The target was the protein component of ribonuclease P from Planctomycetota, or possibly one domain of it, and the starting design was a 116-residue nanobody (VHH).

Target sequence: MNSNRFPKSARLLKSDEFDRVFRRRCVVSDDLLVLHAERGLAEETRMGLVVSRKCGNAVVRNRWKRILREAFRLVRSELPQGLDLVIVPRRNGKPGAIPSLVAAQSSLSELVKRAAKKLASASK

Starting nanobody: QVQLVESGGGLVQPRGSLRLSCAASGFEFSFFYMSWYRQAPGKEREMVSTINPEGTPINYSDSVKGRFTISRDNAKNTVYLHMNSLKPEDTAVYYCNARSRSSIPWGQGTQVTVSS

The two are predicted to dock like this:
């Protein structure tokens, strides 16, 4: 089992997939991230990233993307299943204030759990 | 401590019924797709049925469709298998597990024996 792999099937790739998640209007956030969630169509939880130019230059944005993908890869087996997620880094005023991998993991884990709970409550 | 405890098995006549239960503890039960599996002597463990976190059955193996019903109660951290119209071919040890990537150890299972 390739638990640390981030397969193509675990990524949101198309704009309509992002739009579907945004339309659900299930949003949770902390100091690092804003996370949008919707019930997915597959068993594996999938994620897409929106890293705006306001987060920094291309080097900074690519570091954000790498850290968030790695964090997701490392925690995905423990996360609620069956979700589609869109993850948006929050801007801060300090250039290069990219979180550590551990901080990204903790933030992701807690936000996804909050989103899953919020989605479960709405379906009742 | 992560634990899965299956119960409800027994000896039953053909066309009989049983309800299996699987009590989960030590992990976030409501996060996961849950499945029932069975293992007959000399055979590999096979998937019987799957239910999503919201309690919607997703899949039944062809051999049990129409006879078995999977359900769950997230407040009790329990998944169920309602077995009707039992056949000798259903004789096996039945296990539950999360459709997790391998973090959940198997329980001891519960023996179902359908007399021939």

The starting design had no reliably modelled position on the target, so there were no initial contacts to build on. Every structure described here, like every gain, loss or neutral effect, is a computational estimate rather than a measurement. Numbering runs sequentially along each chain, not by an antibody scheme. Mutations were always in the nanobody, and each variant was compared with the parent sequence, the best design up to that point.

## Variant 1

The predicted affinity for Phe31→Asn + Arg101→Ser was compromised. The pair removed an aromatic ring from CDR1 and a positive charge from CDR3, leaving smaller polar side chains. Neither parent nor variant had a dependable pose, so no contact could explain the decline.

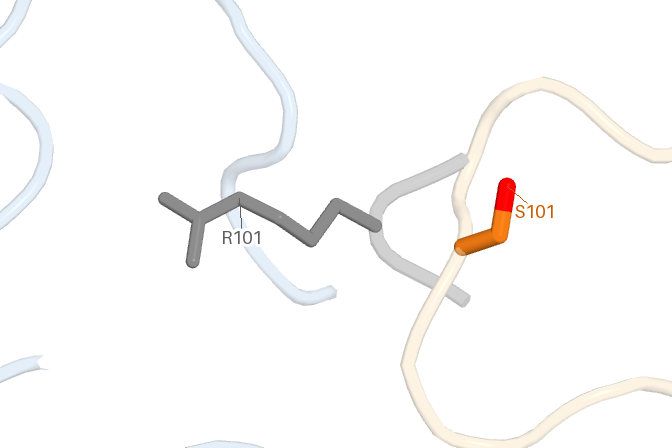
Arg101→Ser, with the old binder laid onto the new pose and no target residue near enough to draw; close-ups show old side chains in gray, new ones in orange and target residues in blue. Here and below, any dashes link polar atoms that lie close in one sampled model; the description keeps to bonds found in a majority of the models.

## Variant 2

The Phe31→Trp + Ser100→Gly change was predicted to hurt binding. It enlarged the CDR1 ring and gave the CDR3 backbone more freedom, but the nanobody's placement remained uncertain.

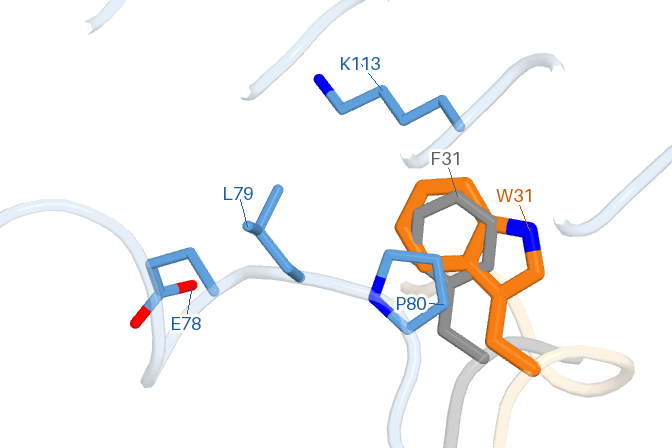
Phe31→Trp, shown with target Glu78, Leu79, Pro80 and Lys113.

## Variant 3

With Tyr33→Asn + Arg99→Lys introduced, the model gave looser binding. Asparagine offered less packing surface than tyrosine in CDR1, while lysine kept the CDR3 charge with fewer hydrogen-bonding options. Without a credible pose, neither difference could be tied to the result.

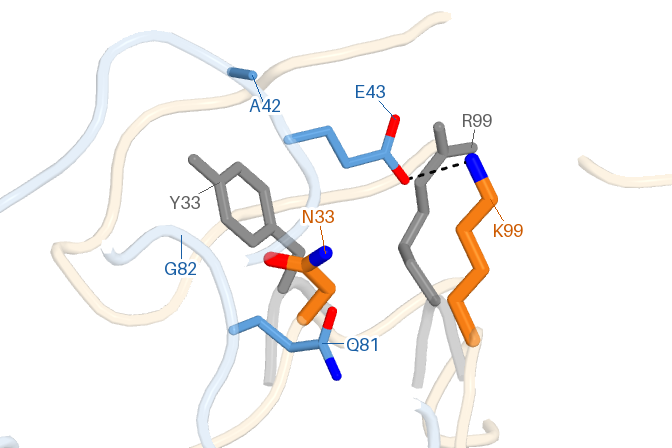
Tyr33→Asn + Arg99→Lys, shown with target Ala42, Glu43, Gln81 and Gly82.

## Variant 4

For Arg99→Leu + Ser100→Arg + Arg101→Ser, computed affinity fell. This rearrangement of CDR3 replaced two arginines with one between their former positions and added a hydrophobic side chain. It produced no well-defined interface.

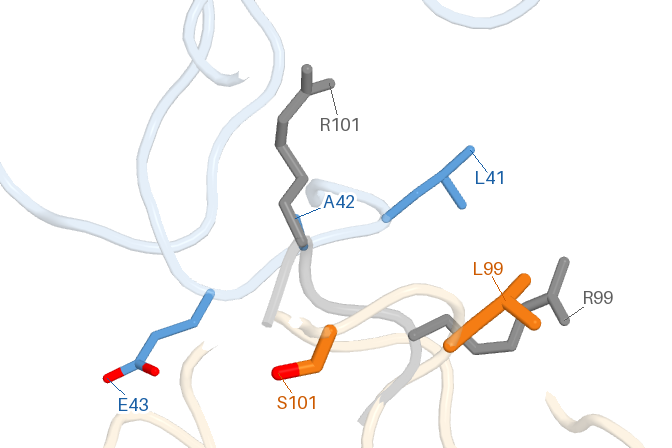
Arg101→Ser and Arg99→Leu, with the old binder laid onto the new pose, beside target Leu41, Ala42 and Glu43.

## Variant 5

The Tyr33→Phe + Arg101→His change weakened predicted binding. CDR1 lost a hydroxyl group, and CDR3 exchanged a long cation for a shorter, mostly neutral ring. The pose stayed unresolved, and the two effects could not be separated.

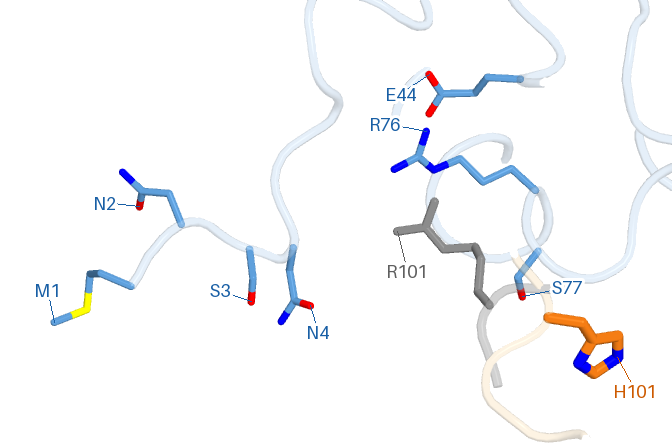
Arg101→His, shown with target Met1, Asn2, Ser3, Asn4, Glu44, Arg76 and Ser77.

## Variant 6

Introducing Phe31→Leu + Phe32→Asn led to looser modelled binding. Two neighbouring CDR1 rings gave way to an aliphatic side chain and a small amide. Losing aromatic surface may have mattered, but there were no trustworthy contacts to show it.

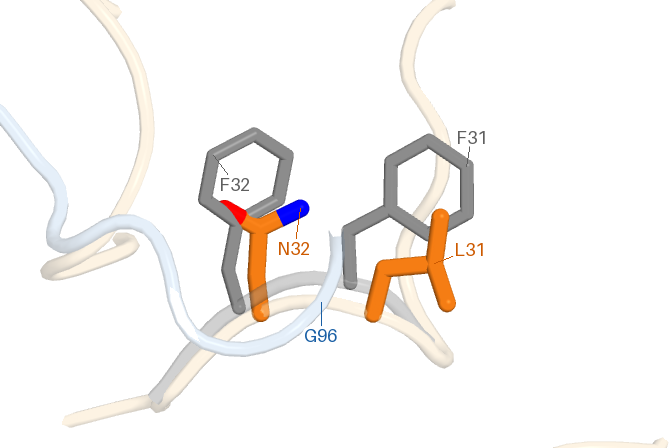
Phe31→Leu + Phe32→Asn, with the old binder laid onto the new pose, near target Gly96.

## Variant 7

Expected affinity for Phe31→Trp + Phe32→Arg was reduced. The same two CDR1 positions now carried a larger ring and a positive charge, and again the nanobody found no convincing site.

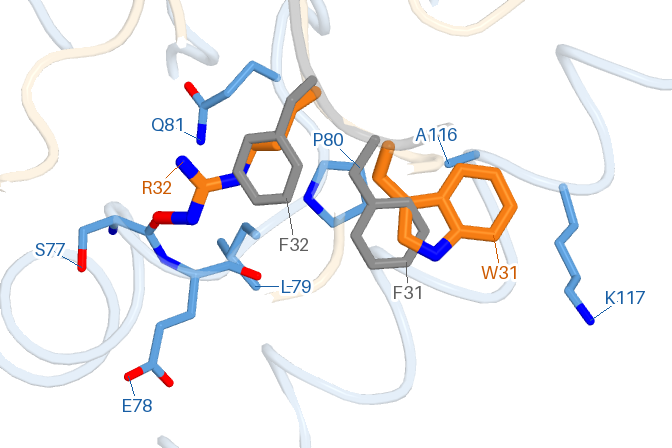
Phe31→Trp + Phe32→Arg, shown with target Ser77, Glu78, Leu79, Pro80, Gln81, Ala116 and Lys117.

## Variant 8

The Tyr33→Asp + Ser100→Asp change hurt binding in the prediction. Acidic groups in CDR1 and CDR3 might have suited a target so rich in arginine and lysine, but they yielded no reliable pose. The starting design remained the parent sequence.

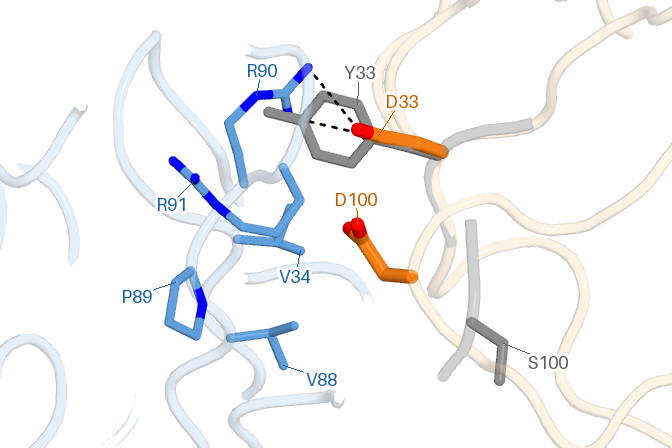
Tyr33→Asp + Ser100→Asp, with the old binder laid onto the new pose, beside target Val34, Val88, Pro89, Arg90 and Arg91.

## Variant 9

With Tyr33→Phe + Glu54→Phe, the model gave far tighter binding. A defined interface appeared where there had been none. In CDR1, Phe33 rested against the target's loop residues Glu43, Gln81 and Gly82, and its backbone hydrogen-bonded to Gln81. In CDR2, Phe54 lay against target Arg39 and Leu83, both in strands, and Leu119 and Ala120, both in a helix.

Two leucines, an alanine and the aliphatic stem of an arginine make a largely nonpolar patch, which plausibly suited a phenyl ring much better than a carboxylate. Tyr33→Phe had not been enough in variant 5, which suggested an important role for Phe54, although neither mutation was tested alone. This variant became the parent sequence.

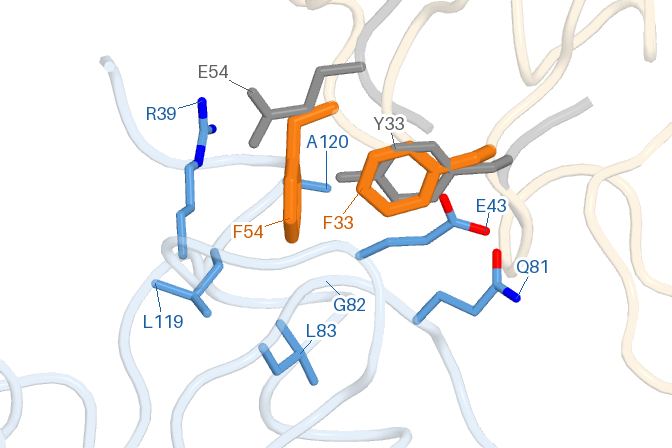
Tyr33→Phe + Glu54→Phe, shown with target Arg39, Glu43, Gln81, Gly82, Leu83, Leu119 and Ala120.

## Variant 10

Predicted affinity for Pro53→Thr + Ser100→Gly + Ser103→Asn improved. In CDR2, Pro53 had only grazed target Gln81, whereas Thr53 packed against it and hydrogen-bonded to its backbone. Threonine has a hydroxyl that proline lacks, making it a natural partner for an exposed loop backbone.

The CDR3 mutations did little at the interface. Ser100 had brushed target Gln81, Gly100 brushed both Gln81 and Glu43, and position 103 made no lasting contact before or after. The new hydrogen bond was the likeliest source of the gain, but it was not isolated. All three mutations were carried forward.

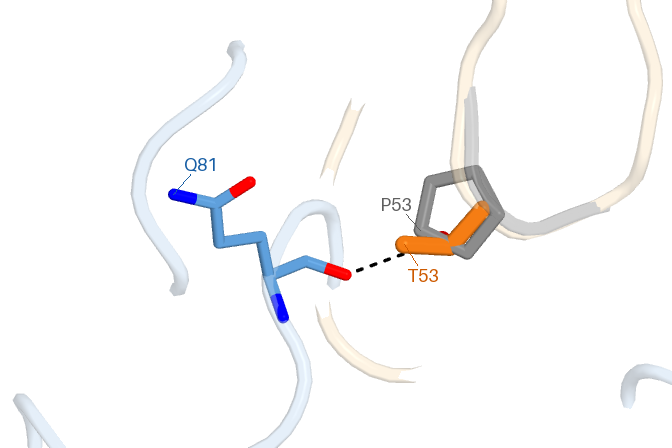
Pro53→Thr, shown with target Gln81.

## Variant 11

The Phe31→Val + Phe54→Trp + Gly100→Pro change was predicted to hurt binding severely. Phe31 had covered target Leu79, Pro80 and Lys113. The shorter valine kept only Pro80, along with the backbone-to-backbone hydrogen bond to target Gln81. Trp54 retained target Arg39, Leu83 and Ala120 and picked up Gly82, but lost Leu119.

Pro100 gained packing against target Glu44 and Gln81, while the nanobody's unchanged Phe32 lost its contact with Gln81. Poorer coverage of the target's leucines may have outweighed the new contacts, though any of the three mutations could have contributed. None was kept.

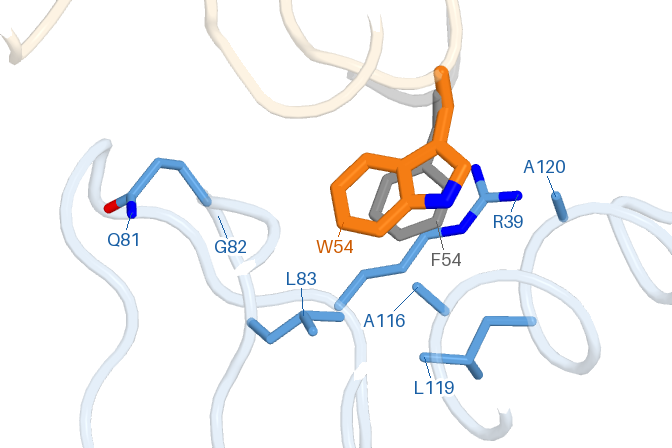
Phe54→Trp, shown with target Arg39, Gln81, Gly82, Leu83, Ala116, Leu119 and Ala120.

## Variant 12

Introducing Phe32→Arg + Ile58→Thr gave tighter computed binding. Arg32 lay against target Gln81 as the phenylalanine had, and position 58 in CDR2 had no persistent target contact in either form. The contacts therefore did not explain the gain. Both mutations made the nanobody more polar, which may have suited partly exposed positions. Phe32→Arg had also been part of variant 7, but with a different partner mutation and no established interface. This pair entered the parent sequence.

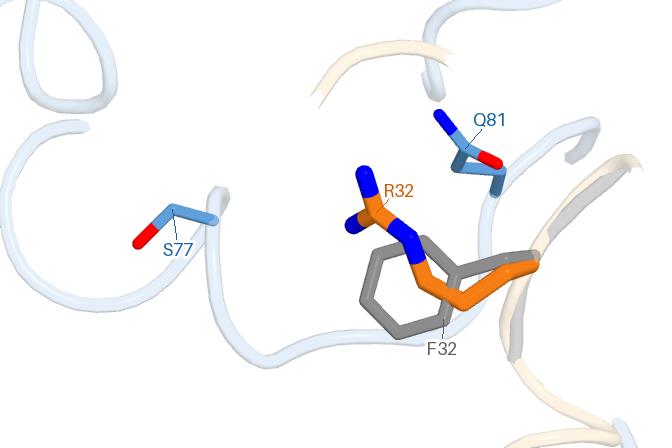
Phe32→Arg, shown with target Ser77 and Gln81.

## Variant 13

For Arg32→Tyr + Phe54→Glu, modelled affinity was heavily compromised. Tyr32 preserved the packing against target Gln81. Glu54 stayed against target Arg39 and formed a salt bridge with it, but gave up Leu83, Leu119 and Ala120. Elsewhere, the nanobody's Phe31 lost target Leu79, and Thr53 lost its hydrogen bond to the Gln81 backbone.

The salt bridge apparently could not make up for the uncovered nonpolar patch and the loosening around it. The parent sequence stood.

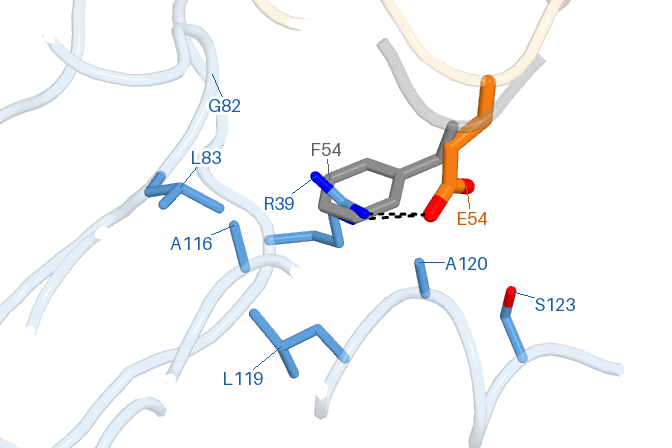
Phe54→Glu, shown with target Arg39, Gly82, Leu83, Ala116, Leu119, Ala120 and Ser123.

## Variant 14

The Arg32→His + Phe33→Gly change sharply weakened predicted binding. His32 no longer held target Gln81. Gly33 lost the ring's packing against target Glu43, Gln81 and Gly82, and the backbone hydrogen bond went too. Glycine could in principle still make that bond, so the larger side chains had probably helped hold this stretch of CDR1 in place. Neither mutation was retained.

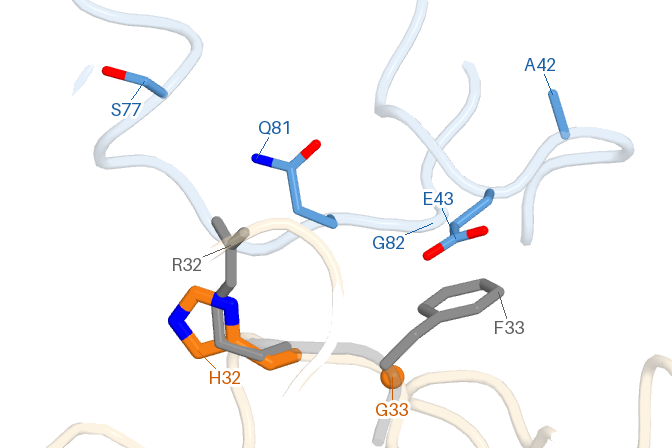
Phe33→Gly and Arg32→His, shown with target Ala42, Glu43, Ser77, Gln81 and Gly82.

## Variant 15

With Phe33→Tyr + Phe54→Glu introduced, expected binding was far looser. These mutations restored the starting residues at both positions, and the contacts of both rings disappeared along with any dependable pose. The mutations gained in variants 10 and 12 evidently could not sustain the interface by themselves. The cost of the tyrosine hydroxyl could not be separated from that of the glutamate, and the parent sequence was unchanged.

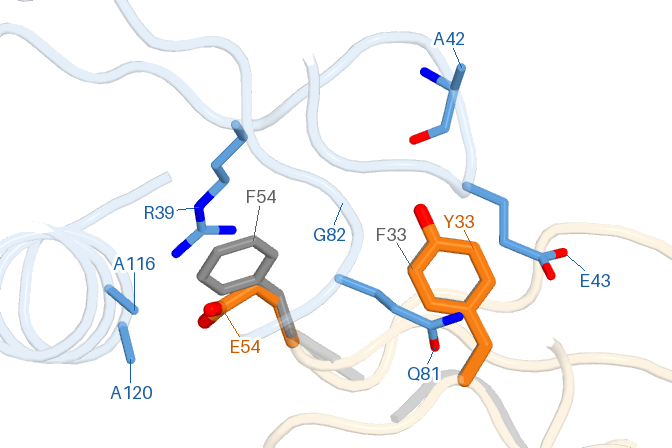
Phe33→Tyr + Phe54→Glu, with the variant laid onto the earlier pose, beside target Arg39, Ala42, Glu43, Gln81, Gly82, Ala116 and Ala120.

## Variant 16

Computed affinity for Arg32→Asn + Phe33→Arg + Phe54→Arg dropped steeply. The nanobody adopted a different pose, in which Asn32 had no stable contact and Arg33 only skimmed target Glu43, Ser77 and Gln81. Arg54 left the nonpolar patch and hydrogen-bonded to the backbone of target Gly40, Leu41 and Ala42. Flexible, charged side chains seemed to find polar partners without replacing the packing of the two rings. The variant was set aside.

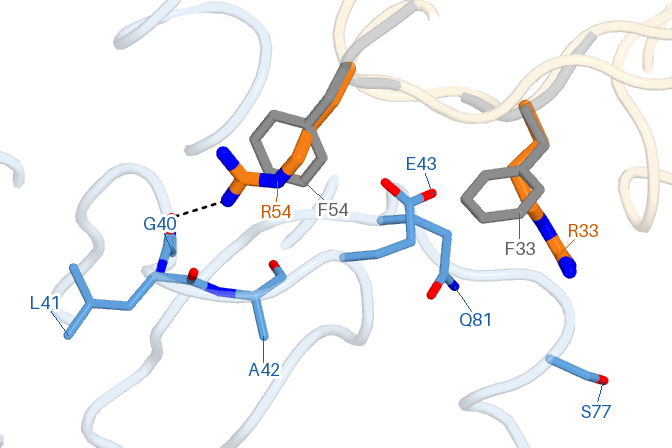
Phe54→Arg and Phe33→Arg, with the old binder laid onto the new pose, beside target Gly40, Leu41, Ala42, Glu43, Ser77 and Gln81.

## Variant 17

The Glu28→Asp + Phe54→Glu change greatly hurt predicted binding. The nanobody no longer had a reliable pose, even though Phe33 was still present. Glu28 in CDR1 had made no regular target contact, and aspartate preserved its charge. Losing Phe54 from the nonpolar patch was thus the more probable cause, consistent with variants 13 and 15. These mutations were not kept.

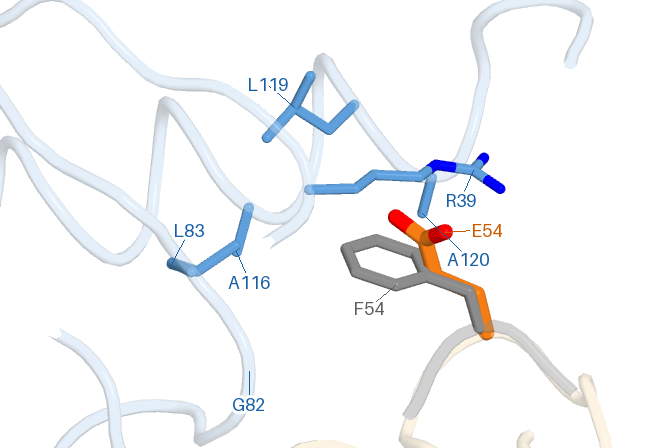
Phe54→Glu, with the variant laid onto the earlier pose, beside target Arg39, Gly82, Leu83, Ala116, Leu119 and Ala120.

## The final design and what the target favored

The best design was variant 12, which carried Phe32→Arg + Tyr33→Phe + Pro53→Thr + Glu54→Phe + Ile58→Thr + Ser100→Gly + Ser103→Asn. It was predicted to bind far better than the starting design, through a confidently modelled interface.

Final nanobody: QVQLVESGGGLVQPRGSLRLSCAASGFEFSFRFMSWYRQAPGKEREMVSTINTFGTPTNYSDSVKGRFTISRDNAKNTVYLHMNSLKPEDTAVYYCNARGRSNIPWGQGTQVTVSS

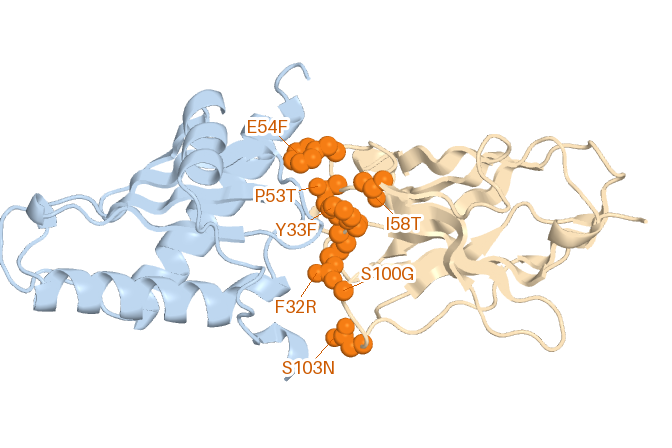
The whole final complex, with the target in pale blue, the binder in pale orange and the side chains that differ from the start as orange spheres.

The predictions favored a binder that surrounded target Gln81 and covered the nonpolar surfaces on either side. Nanobody Phe31, Phe33, Thr53 and Arg99 all hydrogen-bonded to Gln81, and Arg32 packed against it. Arg99, inherited from the start, also packed against target Glu43 and formed a salt bridge with it, though it was never varied once the pose was established.

Three phenylalanines supplied much of the packing: Phe31 on target Leu79, Pro80 and Lys113, Phe33 on Glu43, Gln81 and Gly82, and Phe54 on Arg39, Leu83, Leu119 and Ala120. The evidence was strongest at position 54, where every variant that replaced the phenylalanine with glutamate, arginine or tryptophan fared far worse, always alongside other mutations.

For this site, the predictions favored phenyl rings at nanobody positions 31, 33 and 54, a small hydrogen-bond donor at 53, a side chain able to reach target Gln81 at 32, and a positive charge at 99. They argued against shrinking the CDR1 rings, putting charge at 33 or 54, or trading hydrophobic coverage for a salt bridge to target Arg39.